# Side-chain swaps in a nanobody designed against a Burkholderiales response regulator

Target, a two-component system response regulator from Burkholderiales (possibly a single domain of it): MRTLFVEDNAELREQIGELLAEEGLAVVDCDCAEDALRLYTTQRFDLVITDVSLPQMSGIDLARAILRAQPGAWVVFLSGYALGENLSSFGPHVRALLKPFELEQLQALVEAVRASCSLRA

Starting nanobody: QVQLVESGGGSVQPGGSLRLSCVVSGYGFIIGYWGWFRQVPGKGLEWVSGILTEPGSTYYADSVKGRFTISQDNAKNTVYLQMNSLKPEDTAMYYCAAFIVPYDEPYPRMYWGKGTQVTVSS

The two are predicted to dock like this:
Amino acid sequence: MRTLFVEDNAELREQIGELLAEEGLAVVDCDCAEDALRLYTTQRFDLVITDVSLPQMSGIDLARAILRAQPGAWVVFLSGYALGENLSSFGPHVRALLKPFELEQLQALVEAVRASCSLRA
Amino acid sequence: QVQLVESGGGSVQPGGSLRLSCVVSGYGFIIGYWGWFRQVPGKGLEWVSGILTEPGSTYYADSVKGRFTISQDNAKNTVYLQMNSLKPEDTAMYYCAAFIVPYDEPYPRMYWGKGTQVTVSS
């Protein structure tokens, strides 16, 4: 599955990017939401994983732009704090992981996305 | 088809002001995000400012905060960049870009204008 991963911290981006690749994801990463919007249009992504805290536009702002264009997109927020909002108000495939997260949580999300993609035929 | 056209560039003295406009022409589309970018010859493309069309949140690069203001007129499919207190380092080709879902192509694309030159010199 092709995954867009957005994280401004270079060390975390490398570490989490490796974890995602170990789960069998084809990862394209970047360090800001503005570049993520551009990359989102250059190829088809099955999953967007974004840190909430990004410079300038937040990961929430990024998600709003993507979901306005593709309401069914899979978006996973990575957050250092519990999000107070109702994630279902963003879209049916919006999820969050609290950092640090357990591998099993990531694996469950990946399987949900995989199942959704197989139904697109 | 969707096309972006910038206007409003020109030459001004330091401390001067310019207002850039960018209009989307075409039919049947949704604009999710507007961005202004600039490029100095021999340098990479620099993001300057952006606006989410809904809910209208605005963003600025640190180098332009307090001097530049982005705004939109959704009824005219137009974005503006008001540039005040211009400095020689603001000299660049300015491009607008938009994250757009065309009605007949139900996948988002990034469309770019051809650019408008801004020159700040005494």
């Amino acid at each position: 599955m092709r995954t867009l991963f957005v994280e401004d911290n270079a060390e975390l981006r490398e570490q989490i990017g490796e974890l995602l690749a170990e789960e069998g994801l084809a990862v394209v990463d970047c360090d800001c939401a503005e570049d993520a919007l551009r990359l989102y249009t250059t190829q088809r992504f099955d999953l967007v994983i974004t840190d909430v805290s990004l410079p300038q536009m937040s990961g929430i702002d990024l998600a709003r732009a993507i979901l306005r264009a593709q309401p069914g997109a899979w978006v996973v927020f990575l957050s250092g704090y519990a999000l107070g909002e109702n994630l279902s108000s963003f879209g049916p495939h919006v999820r969050a992981l609290l950092k640090p997260f357990e591998l099993e949580q990531l694996q469950a999300l990946v399987e949900a996305v995989r199942a959704s993609c197989s139904l697109r035929a | 088809q969707v096309q972006l056209v910038e206007s409003g560039g020109g030459s001004v003295q330091p401390g001067g002001s310019l207002r850039l406009s960018c209009v989307v022409s075409g039919y049947g589309f949704i604009i999710g995000y507007w961005g202004w970018f600039r490029q100095v010859p021999g340098k990479g493309l620099e993001w300057v400012s952006g606006i989410l069309t809904e809910p209208g949140s605005t963003y600025y690069a640190d180098s332009v905060k307090g001097r530049f203001t982005i705004s939109q007129d959704n009824a005219k499919n137009t974005v503006y960049l008001q540039m005040n207190s211009l400095k020689p380092e603001d000299t660049a080709m300015y491009y607008c870009a938009a994250f757009i879902v065309p009605y007949d192509e139900p996948y988002p694309r990034m469309y770019w204008g051809k650019g408008t030159q801004v020159t700040v010199s005494s």

The site spans two helical stretches of the target, Glu34 to Thr41 and Asp61 to Ala69, plus loop residues around Arg44, Met57 and Gln70. The nanobody's CDR3 lies against target Leu37, Tyr40, Thr41 and Ala69, while CDR1 and CDR2 both reach Met57. Numbering is sequential along each chain and follows no antibody scheme.

All structures and binding effects here are computed, not measured. Each variant is built on the running best and compared with it.

## 1. Val101→Arg

With Val101→Arg in CDR3, the modelled interaction gets much stronger. Valine only packs against target Ala69, whereas arginine keeps that contact and hydrogen-bonds to the Ala69 backbone. A long hydrogen-bond donor plausibly suits this helix end, where carbonyls tend to lack partners.

Binder Phe99 also gains contact with target Ala65 and Ile66, although binder Ile30 leaves target Arg68 and binder Pro106 loses its backbone hydrogen bond to target Gln70. This variant becomes the running best.

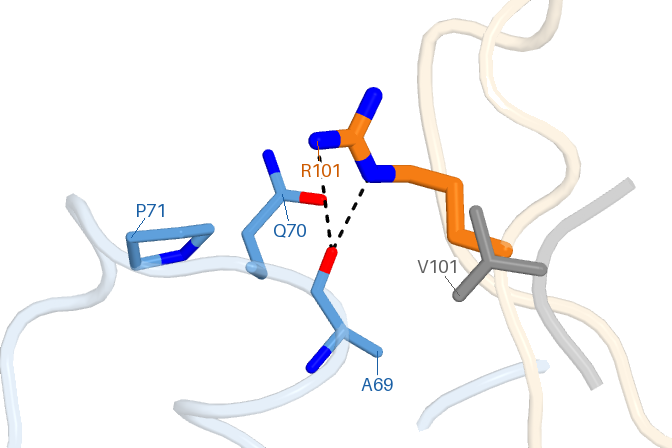
Val101→Arg beside target Ala69, Gln70 and Pro71, with the old side chain in gray, the new one in orange and target residues in blue. Throughout, dashed lines are the polar contacts of just the one model drawn; some don't hold up in repeat predictions, and the text doesn't count them.

## 2. Met110→Tyr

Met110→Tyr in CDR3 is predicted to be roughly neutral. Both side chains rest on target Leu37 and Arg38. The ring also reaches target Thr41, but binder Phe99 loses target Ala69, so the changes may cancel. The running best keeps methionine.

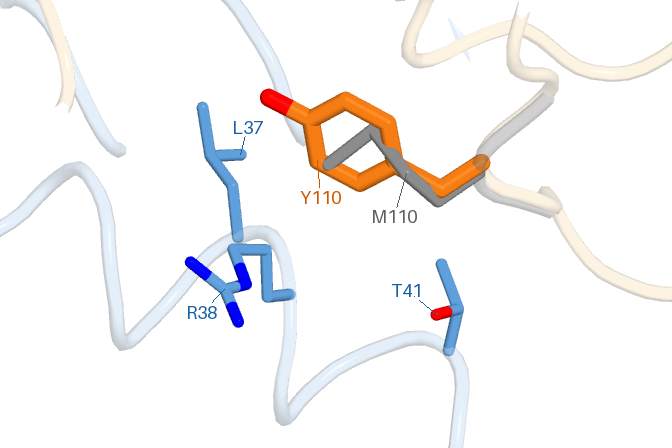
Met110→Tyr with target Leu37, Arg38 and Thr41.

## 3. Glu54→Asp

Glu54→Asp in CDR2 makes the modelled interaction weaker. Glutamate only grazes target Arg68, while the shorter aspartate packs against it. Binder Ile30 and Thr53 also gain contact with that arginine, and the backbone of binder Ile31 hydrogen-bonds to it. These gains do not explain the decline, and the swap is dropped.

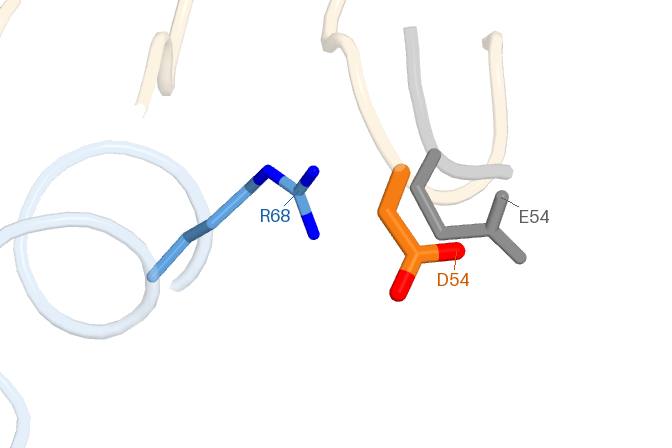
Glu54→Asp next to target Arg68.

## 4. Tyr59→Gln and Tyr107→Phe

Together, Tyr59→Gln in CDR2 and Tyr107→Phe in CDR3 are predicted to be strongly deleterious. Glutamine still touches target Asp61 but loses Tyr59's hydrogen bond to it and the packing on target Met57. Phenylalanine lacks the hydroxyl with which Tyr107 bonds to the target backbone at Tyr40, Gln43 and Phe45, and it packs only on Arg44.

A new salt bridge from binder Glu54 to target Arg68 and contact between binder Tyr33 and target Ala65 do not compensate. Either swap could be responsible, and neither is kept.

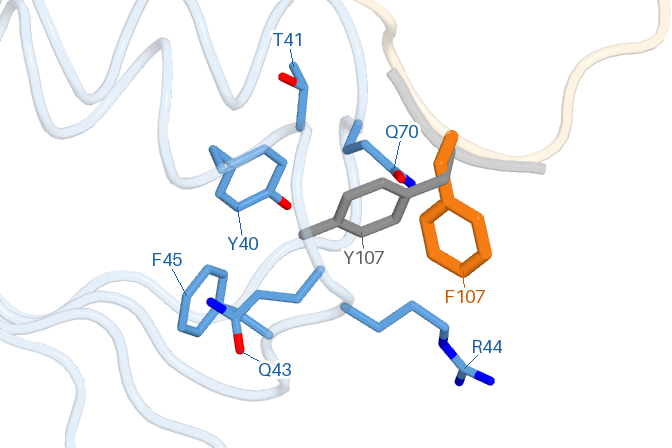
Tyr107→Phe with target Tyr40, Thr41, Gln43, Arg44, Phe45 and Gln70.

## 5. Arg101→Thr

The modelled interaction gets much weaker with Arg101→Thr in CDR3. No reliable pose emerges. Threonine is probably too short to replace arginine's hydrogen bond to target Ala69, but that is only a partial explanation, since the similarly sized valine did support a pose. Arginine stays.

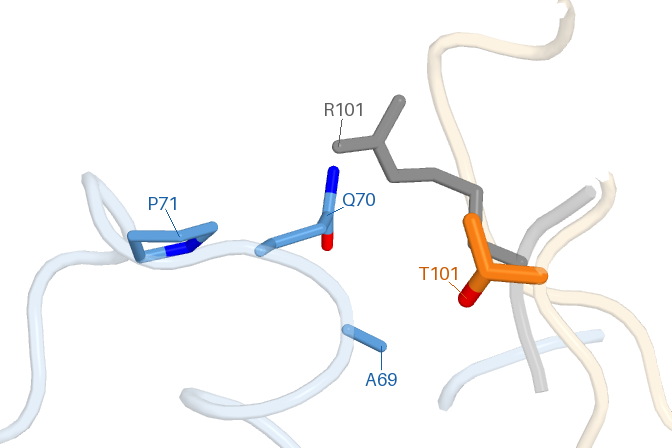
Arg101→Thr near target Ala69, Gln70 and Pro71.

## 6. Tyr33→Asp

Tyr33→Asp in CDR1 is predicted to be highly deleterious. The tyrosine covers target Leu37 and Met57, and with aspartate the complex cannot be placed with confidence. A short, charged side chain is likely a poor partner for these hydrophobic residues, so the swap is discarded.

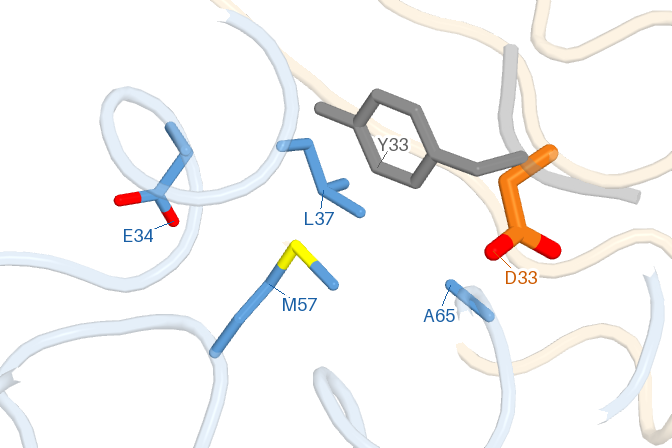
Tyr33→Asp, laid onto the earlier design's pose, with target Glu34, Leu37, Met57 and Ala65.

## 7. Tyr33→His

Tyr33→His, at the same CDR1 position, leaves the modelled interaction much weaker. The pose is again uncertain. Histidine is aromatic but smaller and more polar, which suggests that target Leu37 and Met57 need a broad nonpolar face and that a ring alone is not enough. Tyr33 remains.

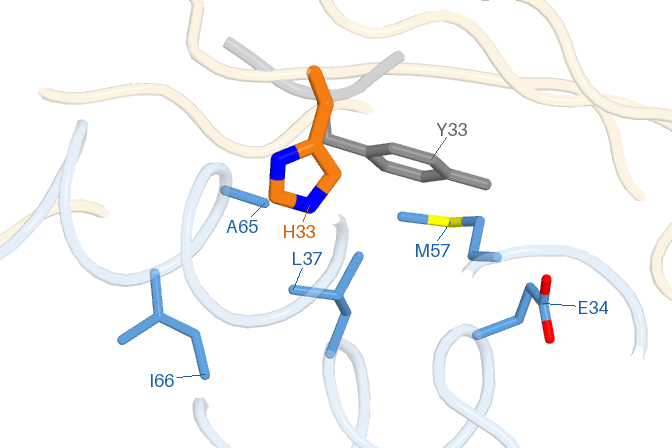
Tyr33→His, laid onto the earlier design's pose, with target Glu34, Leu37, Met57, Ala65 and Ile66.

## 8. Pro106→Ser and Tyr107→Glu

The CDR3 pair Pro106→Ser and Tyr107→Glu is predicted to be strongly deleterious. There is no dependable pose to inspect. Pro106 only brushes target Arg44 and Gln70, though it may stiffen the loop, while glutamate lacks the ring and hydroxyl that fit Tyr107 into the target's Tyr40 to Phe45 segment. The effects cannot be separated, and both swaps are dropped.

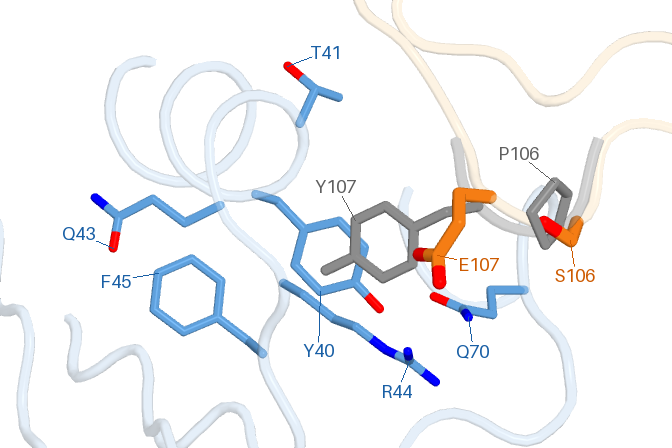
Pro106→Ser and Tyr107→Glu with target Tyr40, Thr41, Gln43, Arg44, Phe45 and Gln70.

## 9. Pro108→Val

With Pro108→Val in CDR3, the modelled interaction becomes far weaker. Proline nestles against target Tyr40, Ala69 and Gln70, whereas valine touches only Ala69. Both are small and nonpolar, so proline's shape or its restraint on the backbone probably makes the difference. It stays in place.

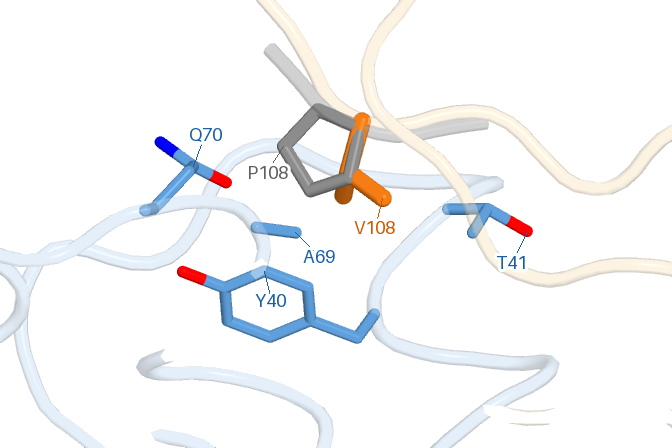
Pro108→Val with target Tyr40, Thr41, Ala69 and Gln70.

## 10. Tyr107→Gly

Tyr107→Gly in CDR3 is predicted to be very deleterious. The hydrogen bonds to the target backbone disappear, as does the packing on target Tyr40, Gln43 and Arg44. Glycine just skims target Gln70, and binder Phe99 loses target Ala69. This single swap points to the tyrosine as an anchor, and it is not carried forward.

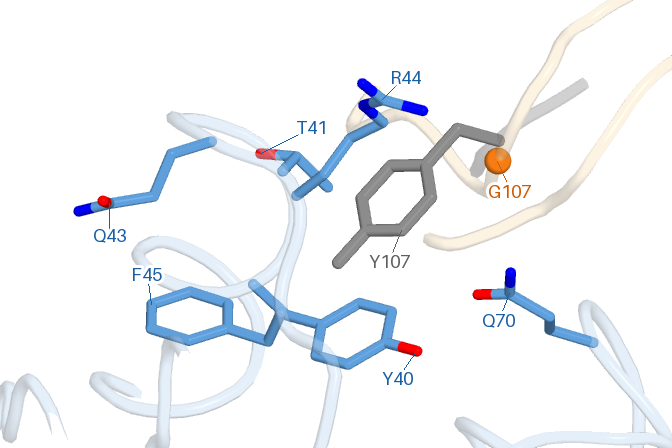
Tyr107→Gly with target Tyr40, Thr41, Gln43, Arg44, Phe45 and Gln70.

## 11. Tyr107→Arg

The modelled interaction gets weaker with Tyr107→Arg in CDR3. Arginine packs on target Arg44, which may be why it costs less than glycine. It can donate hydrogen bonds, yet it makes none of tyrosine's bonds to the target backbone, so precise placement of the donor seems to matter. The running best is unchanged.

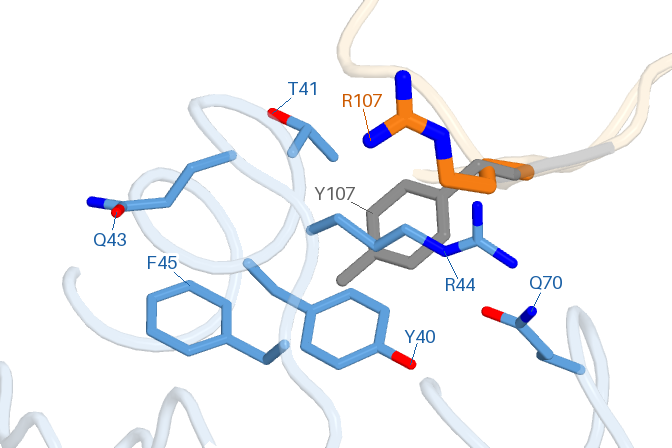
Tyr107→Arg with target Tyr40, Thr41, Gln43, Arg44, Phe45 and Gln70.

## 12. Leu52→Phe and Tyr59→Phe

Combining Leu52→Phe and Tyr59→Phe in CDR2 is predicted to be strongly deleterious. The model finds no convincing pose. A ring at 52 might crowd target Asp61 and Ala65, where leucine sits, and phenylalanine at 59 cannot hydrogen-bond to Asp61. Either could account for the result, and the pair is set aside.

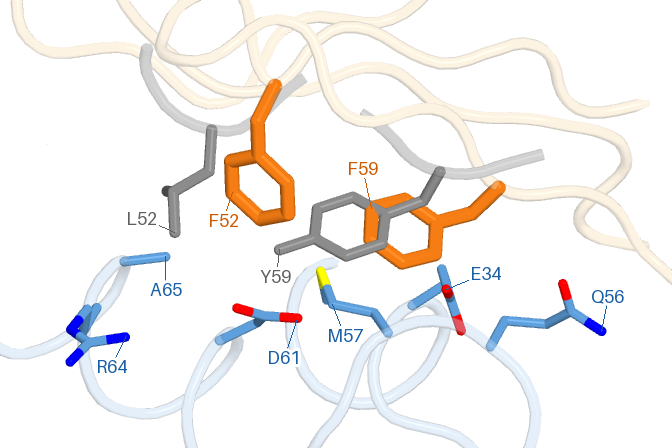
Leu52→Phe and Tyr59→Phe with target Glu34, Gln56, Met57, Asp61, Arg64 and Ala65.

## 13. Pro108→Leu

Pro108→Leu in CDR3 weakens the modelled interaction sharply. Proline's fit against target Tyr40, Ala69 and Gln70 gives way to an uncertain pose. Taken with the valine result, this suggests that hydrophobic bulk cannot substitute for the compact, rigid ring. Proline is retained.

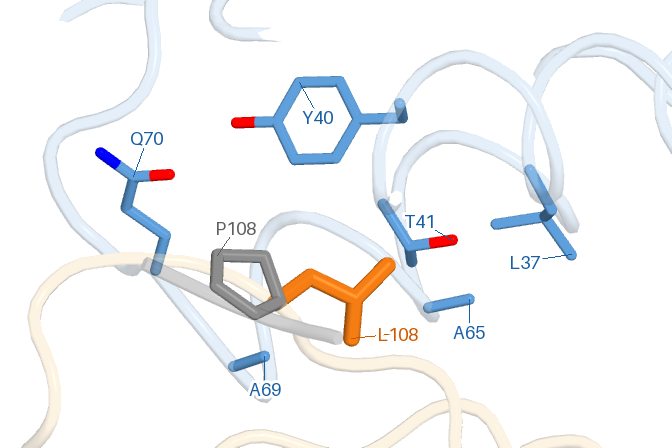
Pro108→Leu with target Leu37, Tyr40, Thr41, Ala65, Ala69 and Gln70.

## 14. Phe99→Val

Phe99→Val in CDR3 is predicted to be about neutral. Phenylalanine touches target Leu37, Tyr40, Thr41, Ala65, Ile66 and Ala69, while valine keeps only Thr41. Binder Ile30 regains target Arg68, but the contacts do not really explain why losing so much packing costs so little. The running best keeps Phe99.

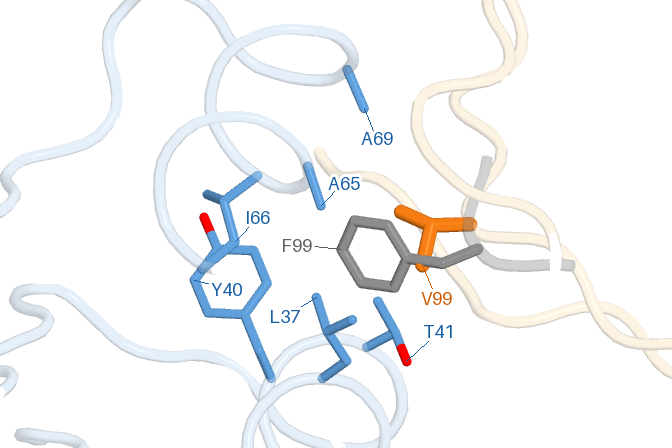
Phe99→Val with target Leu37, Tyr40, Thr41, Ala65, Ile66 and Ala69.

## 15. Glu54→Ser and Arg101→His

With Glu54→Ser in CDR2 and Arg101→His in CDR3, the modelled interaction gets much weaker. No trustworthy pose results. Serine removes a negative charge near target Arg68, and histidine may fall short of the target Ala69 backbone. That would fit the threonine result at 101, but neither swap is isolated here and neither is adopted.

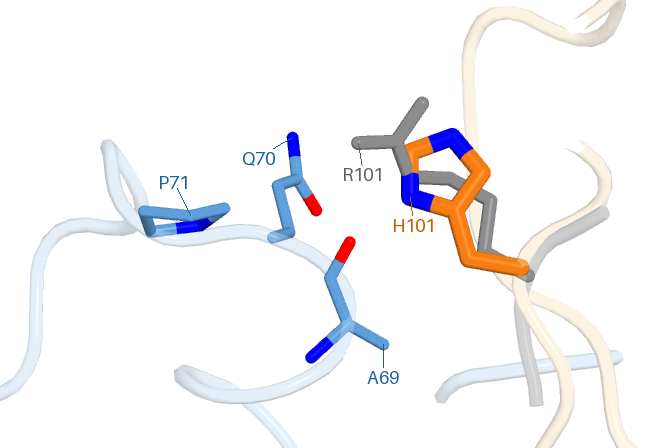
Arg101→His near target Ala69, Gln70 and Pro71.

## 16. Pro106→Tyr and Tyr107→Glu

Pro106→Tyr with Tyr107→Glu, both in CDR3, is predicted to be highly deleterious. The binder has no well-defined placement, so a tyrosine at 106 apparently cannot stand in for the one at 107, and nearby target Arg44 does not rescue the glutamate. The cost of replacing proline itself remains unknown. Both swaps are discarded.

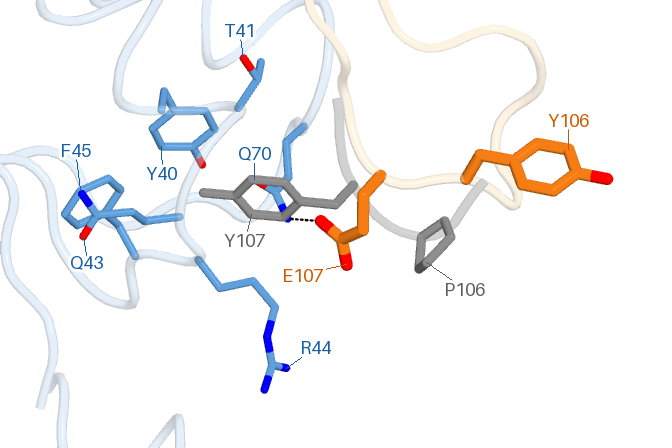
Pro106→Tyr and Tyr107→Glu with target Tyr40, Thr41, Gln43, Arg44, Phe45 and Gln70.

## 17. Arg109→Gly

Arg109→Gly in CDR3 makes the modelled interaction stronger. Both residues only graze target Thr41, so the contacts offer no explanation. Glycine may let the loop settle more easily, or it may help to remove a positive charge from a loop facing target Arg38 and Arg44. This variant becomes the running best.

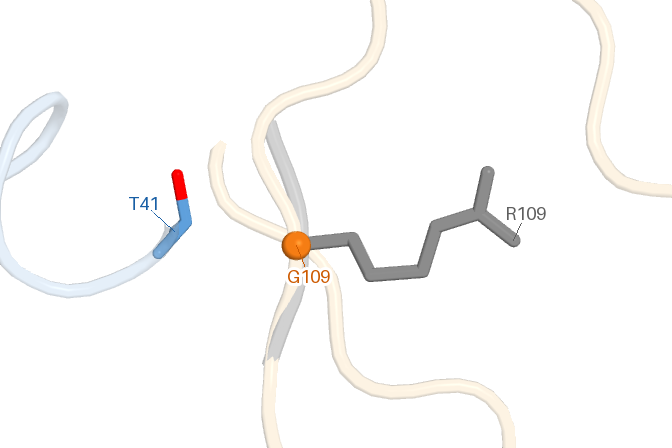
Arg109→Gly beside target Thr41.

## 18. Leu52→Val and Met110→Tyr

Leu52→Val in CDR2 together with Met110→Tyr in CDR3 is predicted to be beneficial. Valine keeps leucine's contact with target Asp61 and trades target Ala65 for Met57. Tyrosine covers target Leu37, Arg38 and Thr41, as methionine does in the running best.

Elsewhere in CDR2, Thr53 gains a hydrogen bond to target Arg68, Ser57 gains one to target Asp61, and Pro55 packs on target Arg64. The smaller valine may let this loop sit closer. Tyr110 alone was neutral, but that was before Gly109, so neither swap can take sole credit. Both are carried forward.

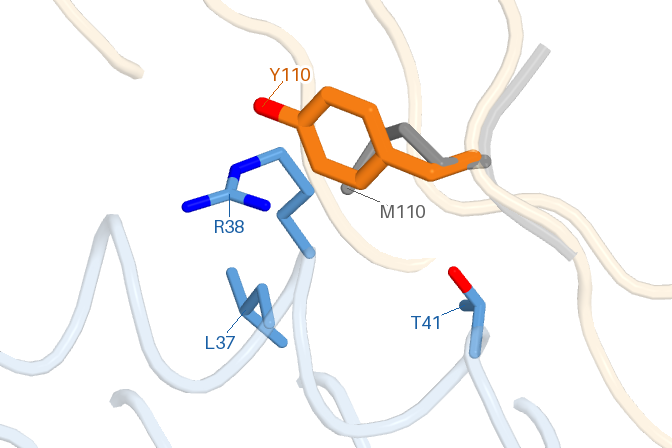
Met110→Tyr with target Leu37, Arg38 and Thr41.

## The resulting design

Variant 18 is the best overall, carrying Leu52→Val, Val101→Arg, Arg109→Gly and Met110→Tyr. Its modelled interaction is much stronger than the starting design's, and its interface is predicted with confidence.

Final nanobody: QVQLVESGGGSVQPGGSLRLSCVVSGYGFIIGYWGWFRQVPGKGLEWVSGIVTEPGSTYYADSVKGRFTISQDNAKNTVYLQMNSLKPEDTAMYYCAAFIRPYDEPYPGYYWGKGTQVTVSS

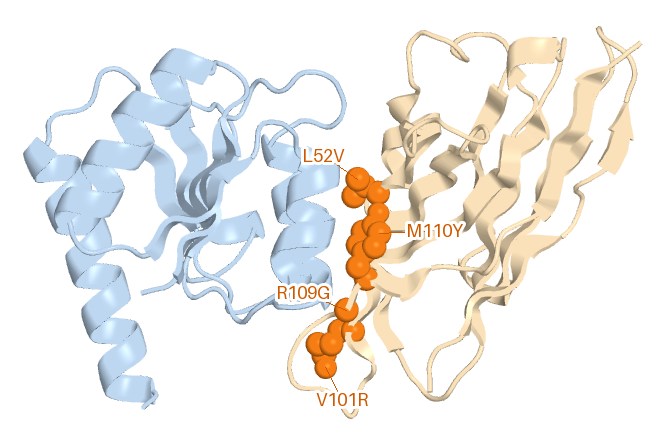
The final complex, with the target in pale blue, the binder in pale orange and side chains that differ from the start as orange spheres.

## What this target wants from a binder

The predictions favor well-placed hydrogen-bond donors facing the target's backbone: arginine at binder position 101 for target Ala69, and tyrosine at 107 for the Tyr40 to Phe45 segment. They also favor proline at 108 against target Tyr40, Ala69 and Gln70, and a large aromatic, here Tyr33, over target Leu37 and Met57.

In CDR2, the favored arrangement has Tyr59 bonding to target Asp61 and a compact nonpolar residue at 52, although both positions were only changed in pairs. Glycine is preferred to arginine at 109. There is more freedom at 99, which takes phenylalanine or valine, and at 110, which takes methionine or tyrosine.

The predictions argue against small polar or charged residues at 33, threonine at 101, aspartate at 54, aliphatic replacements for Pro108, and giving up Tyr107.